# Mutating a minibinder against a Bacteroidota cyclic nucleotide-binding domain-containing protein

Target sequence: MFQVFEDYLQQWVDISKEDMDRIGAASVEKKLRKWQSLLHDGEVWKMNCFITSGCFRLYRFSPDGTDHTLRFGVENWWISDQESYNHDRPSECNIEALTASTVILWPKLKWEELLHTIPALKLFQDQLFARSLEMSNRRIYSLISGSAEERYLEFQKTYPNVFNQVPLHMVASYLGISRETLSRVRASFTKK

Starting binder, 64 residues: SEEAKEKMRKKIRGFYPFLKENVPELIEPFEKAIEKNSLTDLYFIYEVLKKIKAGFEFYEKFNN

This is the structural model for those sequences.
């Protein structure tokens, strides 16, 4: 499914056939079954992972055994444990497919080489970061001051199609609210 | 326990230099919010902030 990535990248930047071929040659495709792990707790995350189809989450357990969903990933998104990637240290998180999924993987060192040698790819990464910064600022704001309704609306803006693909409790976990509260809030917006 | 909560609050406050650089208007609201949170909520906030900061650190590495 490299064509999915190629089409995605061309929407962001102009990239030569030669450079696109170099990017593809450094990659590996992987298919995952529903509930299959891409990253297990204790492993070091050394991959750049692009989702060509399906849905994933990044999650971990708190000391009391509570499951915390930290992020979702959908088609045309990247997913990572960035702390593990940045520091080459064992992750305390899991990445799991929530549906049958396909990803493209680049080893960290190969991706870093591509960024340093393909200016269009570096430009793409700068643009992706600017969008990610906006989303991160909204996520930070939501953590401290958003009502359940505000958190739900922000979630719908960020992930318009995830709610129909994942168990309710995972969305509630991501938002930091109870399942009962999420069910009530969702009903108030969808039944109008 | 209150001791465990205060340890988590100190860890969260460790992000204030980062927050000040990126969303300085949220420092005071953030401080007020973490006084009321459960230990589970404080742990969740800390973990989410770690992931967000790691993304910014990755970006800064390749722009310097």
């Amino acid at each position: 499914m490299f064509q999915v990535f190629e089409d995605y990248l061309q929407q962001w930047v102009d990239i030569s056939k030669e450079d696109m071929d170099r990017i593809g040659a450094a990659s590996v495709e992987k298919k995952l079954r529903k509930w299959q792990s891409l990253l297990h707790d204790g492993e070091v995350w050394k991959m750049n992972c692009f989702i060509t189809s399906g849905c994933f989450r990044l999650y971990r357990f708190s000391p009391d055994g509570t499951d915390h969903t930290l992020r979702f990933g959908v088609e045309n998104w990247w997913i990572s444990d960035q702390e593990s990637y940045n520091h080459d240290r064992p992750s305390e998180c899991n990445i799991e497919a929530l549906t049958a999924s396909t990803v493209i993987l680049w080893p960290k060192l190969k991706w870093e080489e591509l960024l340093h040698t393909i200016p269009a790819l570096k430009l793409f990464q700068d643009q992706l970061f600017a969008r990610s910064l906006e989303m991160s600022n909204r996520r930070i704001y939501s953590l401290i001051s958003g009502s359940a309704e505000e958190r739900y609306l922000e979630f719908q803006k960020t992930y318009p199609n995830v709610f129909n693909q994942v168990p309710l409790h995972m969305v509630a976990s991501y938002l930091g609210i109870s399942r009962e509260t999420l069910s009530r809030v969702r009903a108030s917006f969808t039944k109008k | 326990s209150e001791e465990a909560k205060e340890k988590m609050r100190k860890k969260i406050r460790g992000f204030y230099p980062f927050l000040k650089e990126n969303v300085p208007e949220l420092i005071e609201p953030f401080e007020k919010a973490i006084e009321k949170n459960s230990l589970t909520d404080l742990y969740f906030i800390y973990e989410v902030l770690k992931k967000i900061k790691a993304g910014f650190e990755f970006y800064e590495k390749f722009n310097n």

The site is mostly helical. The binder's third helix runs from the target's strand residues Arg60, His68 and Leu70, past Gln82 and Glu83, to Leu115 and Lys122. Alongside lies a hydrophobic stripe of target residues, Phe129, Leu133, Ile140, Leu143 and Ile144, interrupted by Ser136 and Arg139. The binder's first two helices meet the Ile140 end of that stripe.

All structures and outcomes here are computed, and none is confirmed by experiment. Each design is compared with the reference, meaning the best binder so far.

## 1. I52N

Judged against the starting reference, the I52N variant's predicted hold on the target is far looser. The binder's Ile52, in helix 3, rests against the target's Ser136 and Ile140, whereas the asparagine variant cannot be placed reliably. Burying a polar amide against the hydrophobic stripe is the likely cost. Ile52 stays.

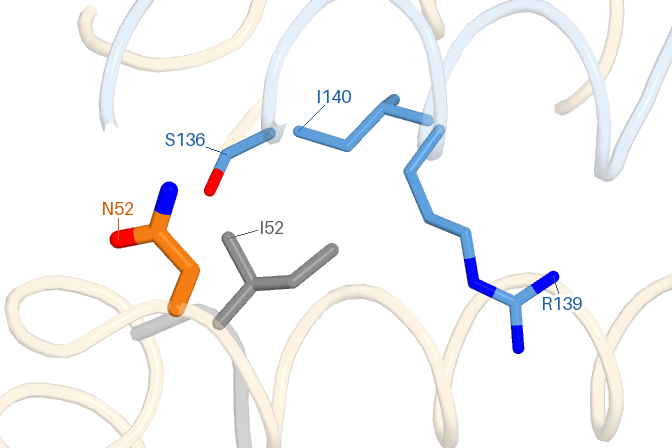
I52N laid onto the reference pose, with the old side chain gray, the new one orange, and target residues Ser136, Arg139 and Ile140 blue. The close-ups each come from a single predicted structure, whose polar contacts are dashed; only those that persist from model to model count as bonds in the text.

## 2. A54H

In the A54H variant, the binder's modelled hold is weaker. Ala54 in helix 3 sits against the target's Gln82 and Glu83, with its backbone hydrogen-bonded to Asn86. The variant's binding mode is uncertain, so crowding by the larger ring is only a plausible explanation. Alanine is retained.

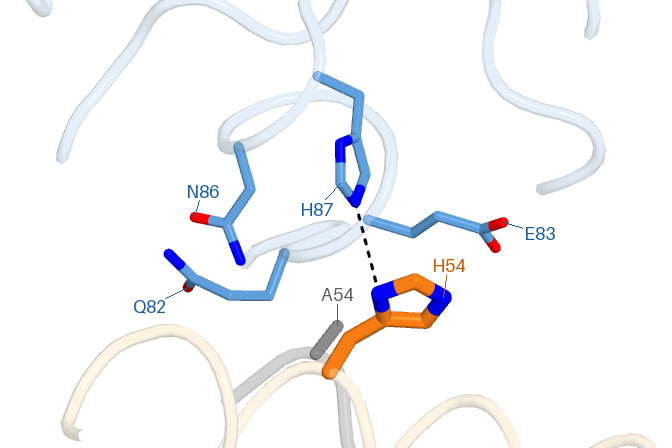
A54H beside target residues Gln82, Glu83, Asn86 and His87.

## 3. N63V

For binding to the target, N63V is predicted to be neutral. Asn63, near the binder's C-terminus, hydrogen-bonds to the target's Lys122 and Asp126. Valine finds no lasting partner, and the binder's Phe44 also loses touch with the target's Leu70. Hydrogen bonds at a helix end may gain little over bonds to water. The reference stands.

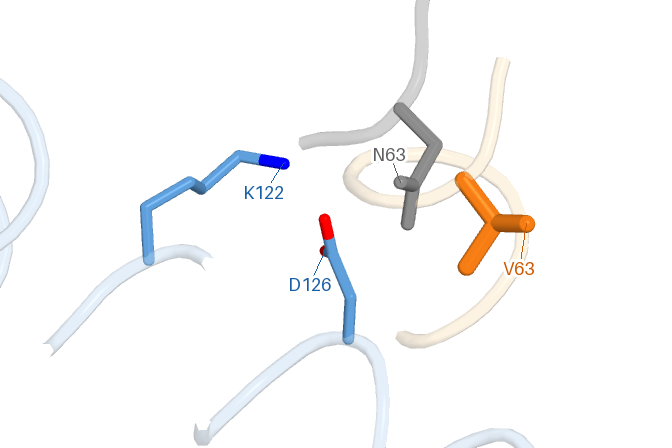
N63V with target residues Lys122 and Asp126.

## 4. V48E

There is reason to expect that V48E makes binding much stronger. Val48 in helix 3 lies against the target's Arg139 and Leu143. Glutamate forms a salt bridge with Arg139 and a hydrogen bond to Ser136, while also touching Ile140. It probably succeeds by satisfying the polar break in the stripe, which valine can only cover.

Elsewhere, the binder's Asn37 gains contact with the target's Ile144 and hydrogen bonds to the nearby backbone, while binder residues Val23 and Tyr43 part from the target's Asn137 and Pro63, respectively. V48E is carried forward.

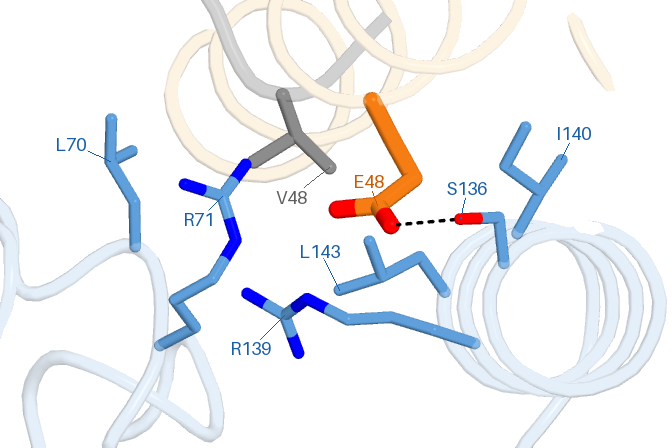
V48E among target residues Ser136, Arg139, Ile140 and Leu143.

## 5. N37L

The prediction for N37L is favorable. Asn37, in the loop before helix 3, touches the target's Ile144 and hydrogen-bonds to the backbone of Leu143 and Ile144. Leucine gives up those bonds but stays against Ile144, which the binder's Ala33 and Ile45 no longer reach. A nonpolar partner apparently suits this end of the stripe better than an amide that must shed water. N37L joins V48E in the reference.

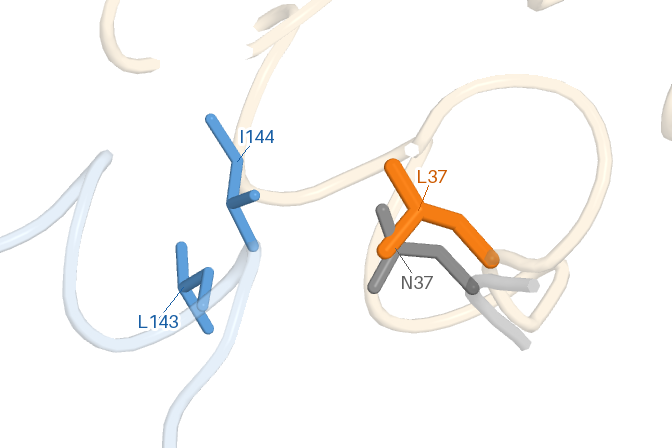
N37L next to target residues Leu143 and Ile144.

## 6. Y43F

Compared with the reference, the Y43F variant's computed hold is neither firmer nor looser. Either ring at this helix 3 position leans on the target's Arg60 and His68, but only tyrosine hydrogen-bonds to Arg60. The hydroxyl therefore seems dispensable. The mutation is not adopted.

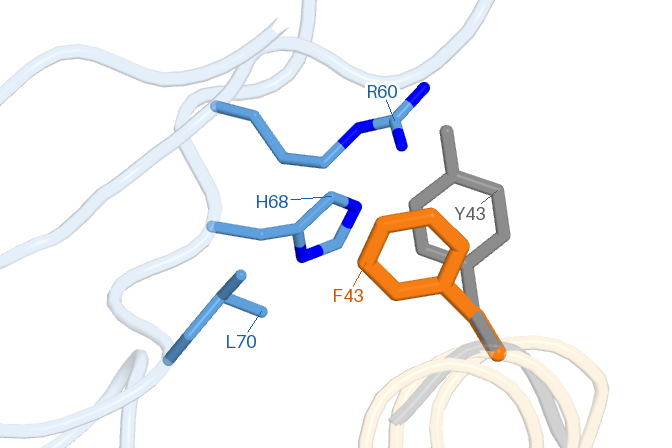
Y43F with target residues Arg60, His68 and Leu70.

## 7. G55D

In the G55D variant, the predicted hold is essentially unchanged. Gly55 in helix 3 only grazes the target's Gln82 and Phe129. Aspartate makes fuller contact with Phe129, and the binder's Lys51 is no longer close to the like-charged target Arg71. A carboxylate is a poor partner for a phenyl ring, which may explain the lack of benefit. Glycine stays.

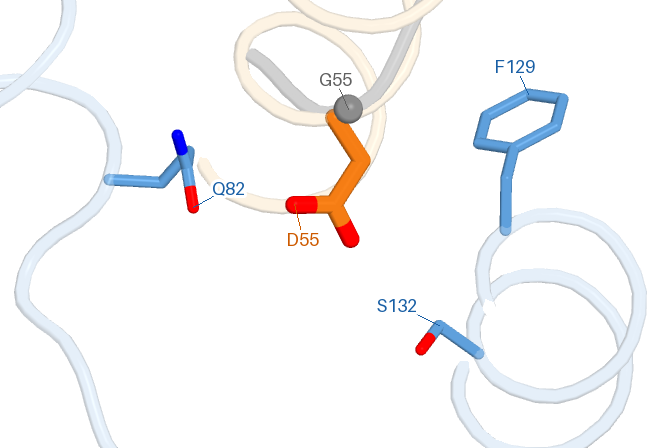
G55D near target residues Gln82, Phe129 and Ser132.

## 8. K36N

For modelled binding, K36N is neutral. Neither lysine nor asparagine at this helix 2 position keeps any contact with the target, so there is presumably little to gain or lose. The reference keeps Lys36.

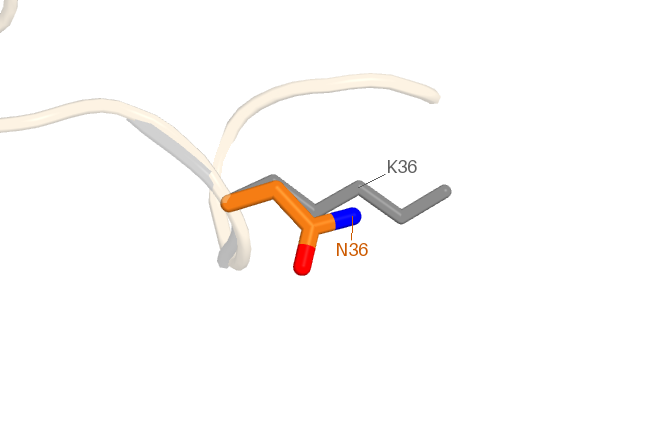
K36N, with no target residue near enough to draw.

## 9. F44N

F44N is expected to make binding neither stronger nor weaker. Phe44 in helix 3 nestles among the target's His68, Leu70, Leu143 and Ser173, whereas asparagine merely brushes these and their neighbors. The contacts would suggest a loss, so they do not explain this result. Phe44 remains.

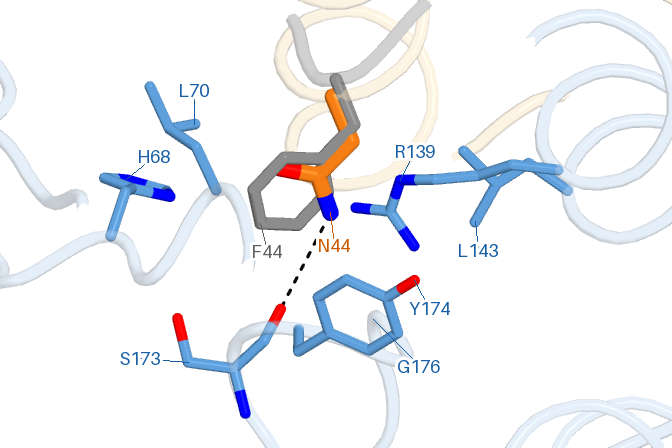
F44N facing target residues His68, Leu70, Leu143 and Ser173.

## 10. F58M

F58M has no appreciable effect on predicted binding. Phe58 in helix 3 contacts the target's Tyr85, Leu115 and Gln125. Methionine keeps Tyr85 and exchanges the others for Gln82 and Asn86, suggesting that a flexible hydrophobic chain can find a comparable fit. The reference does not change.

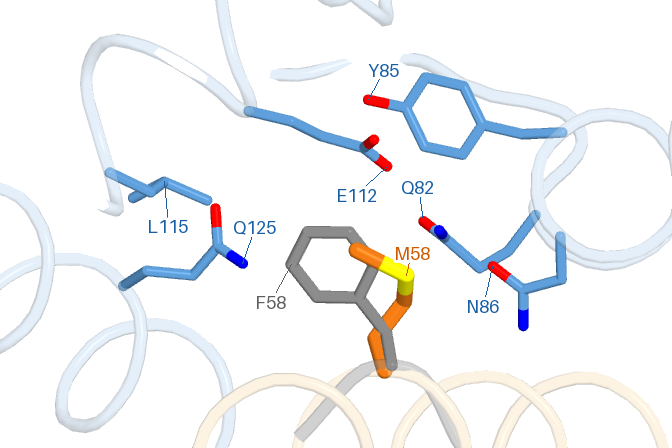
F58M among target residues Gln82, Tyr85, Asn86, Leu115 and Gln125.

## 11. F44S

Set against the reference, the F44S variant's modelled hold is about as firm. Serine gives up the ring's contacts with the target's His68, Leu70, Leu143 and Ser173 and hydrogen-bonds to Arg139 instead.

Among other shifts, the binder's Thr40 gains a hydrogen bond to the target's His68, while binder Glu48 loses its salt bridge to Arg139 and binder Tyr43 its hydrogen bond to Arg60. These changes may cancel out, although F44N also suggests that the ring contributes little. Serine is not kept.

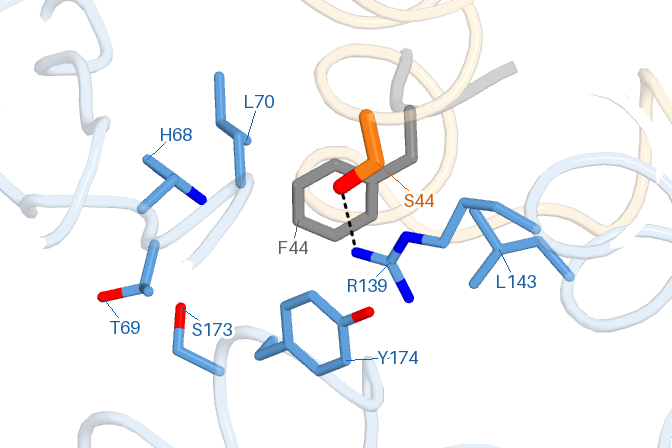
F44S with target residues His68, Leu70, Arg139 and Leu143.

## 12. E25D

In the E25D variant, the computed hold stays about the same. This helix 2 residue hydrogen-bonds to the target's Tyr141 through its backbone, and the bond survives shortening of the acidic side chain. Glu25 stays.

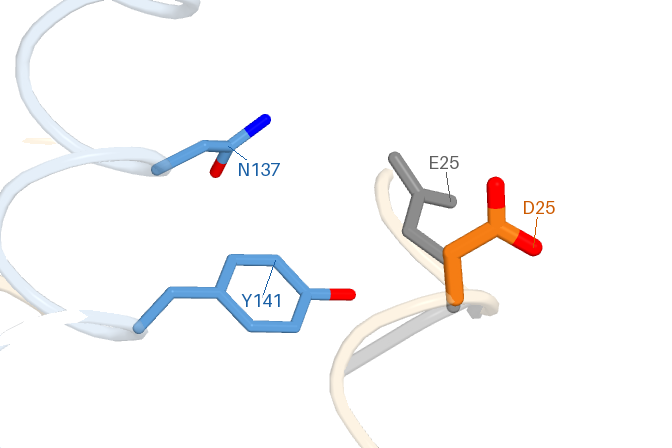
E25D beside target residues Asn137 and Tyr141.

## 13. F30I

For binding to the target, F30I is predicted to be beneficial. Phe30 in helix 2 spans the target's Ile140 and Ile144. Isoleucine touches only Ile140, while the binder's Ala33 regains contact with Ile144. The smaller hydrophobic side chain may let helix 2 settle more snugly onto the stripe. F30I enters the reference.

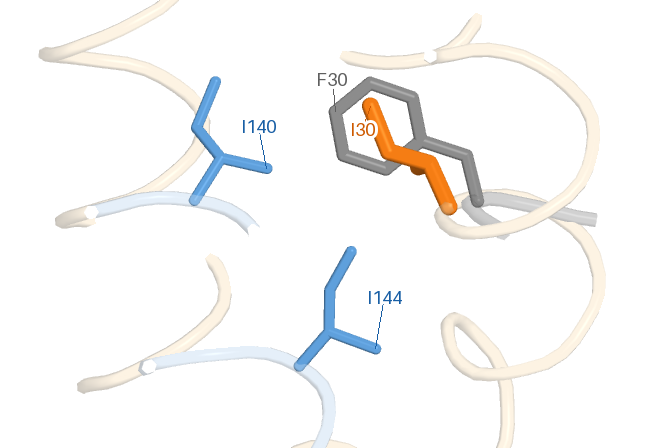
F30I against target residues Ile140 and Ile144.

## 14. F44H

The expectation for F44H is binding of about the same strength. Histidine keeps the phenyl ring's contact with the target's His68, loses Leu70, Leu143 and Ser173, and hydrogen-bonds to His68 and Arg139. As with asparagine and serine, this mixed patch seems to tolerate a polar residue without rewarding it. Phe44 is retained.

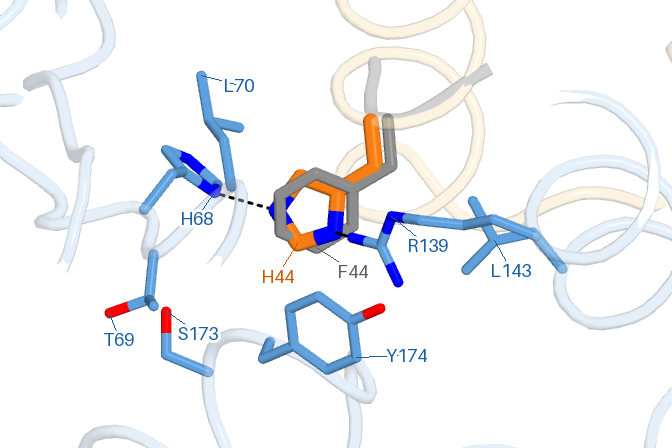
F44H near target residues His68, Leu70, Arg139 and Leu143.

## 15. A54P

A54P comes out as unfavorable for predicted binding. Proline preserves alanine's contacts with the target's Gln82, Glu83 and Asn86. However, the binder's Lys50 loses its packing and salt bridge with Glu83, and its Tyr43 no longer rests on the target's Arg60. Proline lacks a backbone NH and may distort helix 3. Together with A54H, this suggests a need for a small, helix-friendly residue, and Ala54 stays.

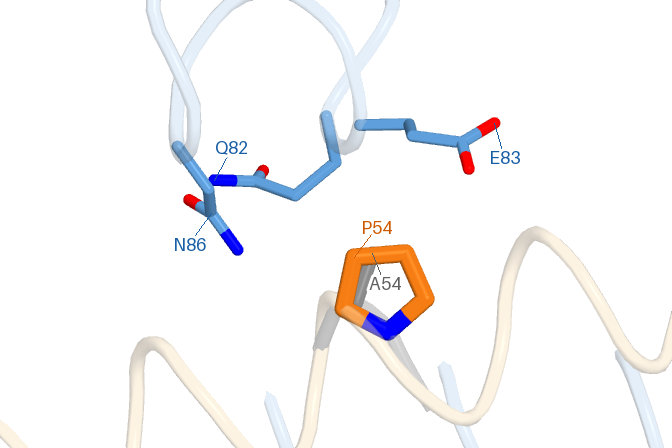
A54P with target residues Gln82, Glu83 and Asn86.

## What the predictions favor

The best design combines V48E, N37L and F30I. Its interface is modelled with confidence, and its predicted binding is far better than that of the starting binder.

Final sequence: SEEAKEKMRKKIRGFYPFLKENVPELIEPIEKAIEKLSLTDLYFIYEELKKIKAGFEFYEKFNN

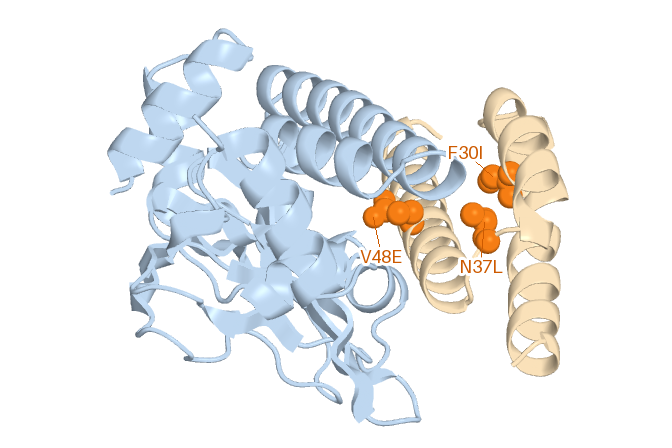
The final complex, with the target pale blue, the binder pale orange, and side chains that differ from the start as orange spheres.

The predictions favor hydrophobic cover for the target's stripe, with isoleucine at binder positions 30 and 52 and leucine at 37. Where the target's Ser136 and Arg139 interrupt the stripe, they favor glutamate at binder position 48, the source of the largest gain. Against the target's Gln82 and Glu83, they prefer alanine at binder position 54.

The binder's Phe56, Tyr59 and Phe62 extend the interface toward the target's Phe129 and Leu115, though their contribution is untested. Binder positions 25, 36, 43, 44, 55, 58 and 63 accept the substitutions tried without clear predicted gain, even where the original contacts look extensive. The things to avoid are a polar residue such as asparagine at binder position 52, and a bulky or helix-breaking one at 54.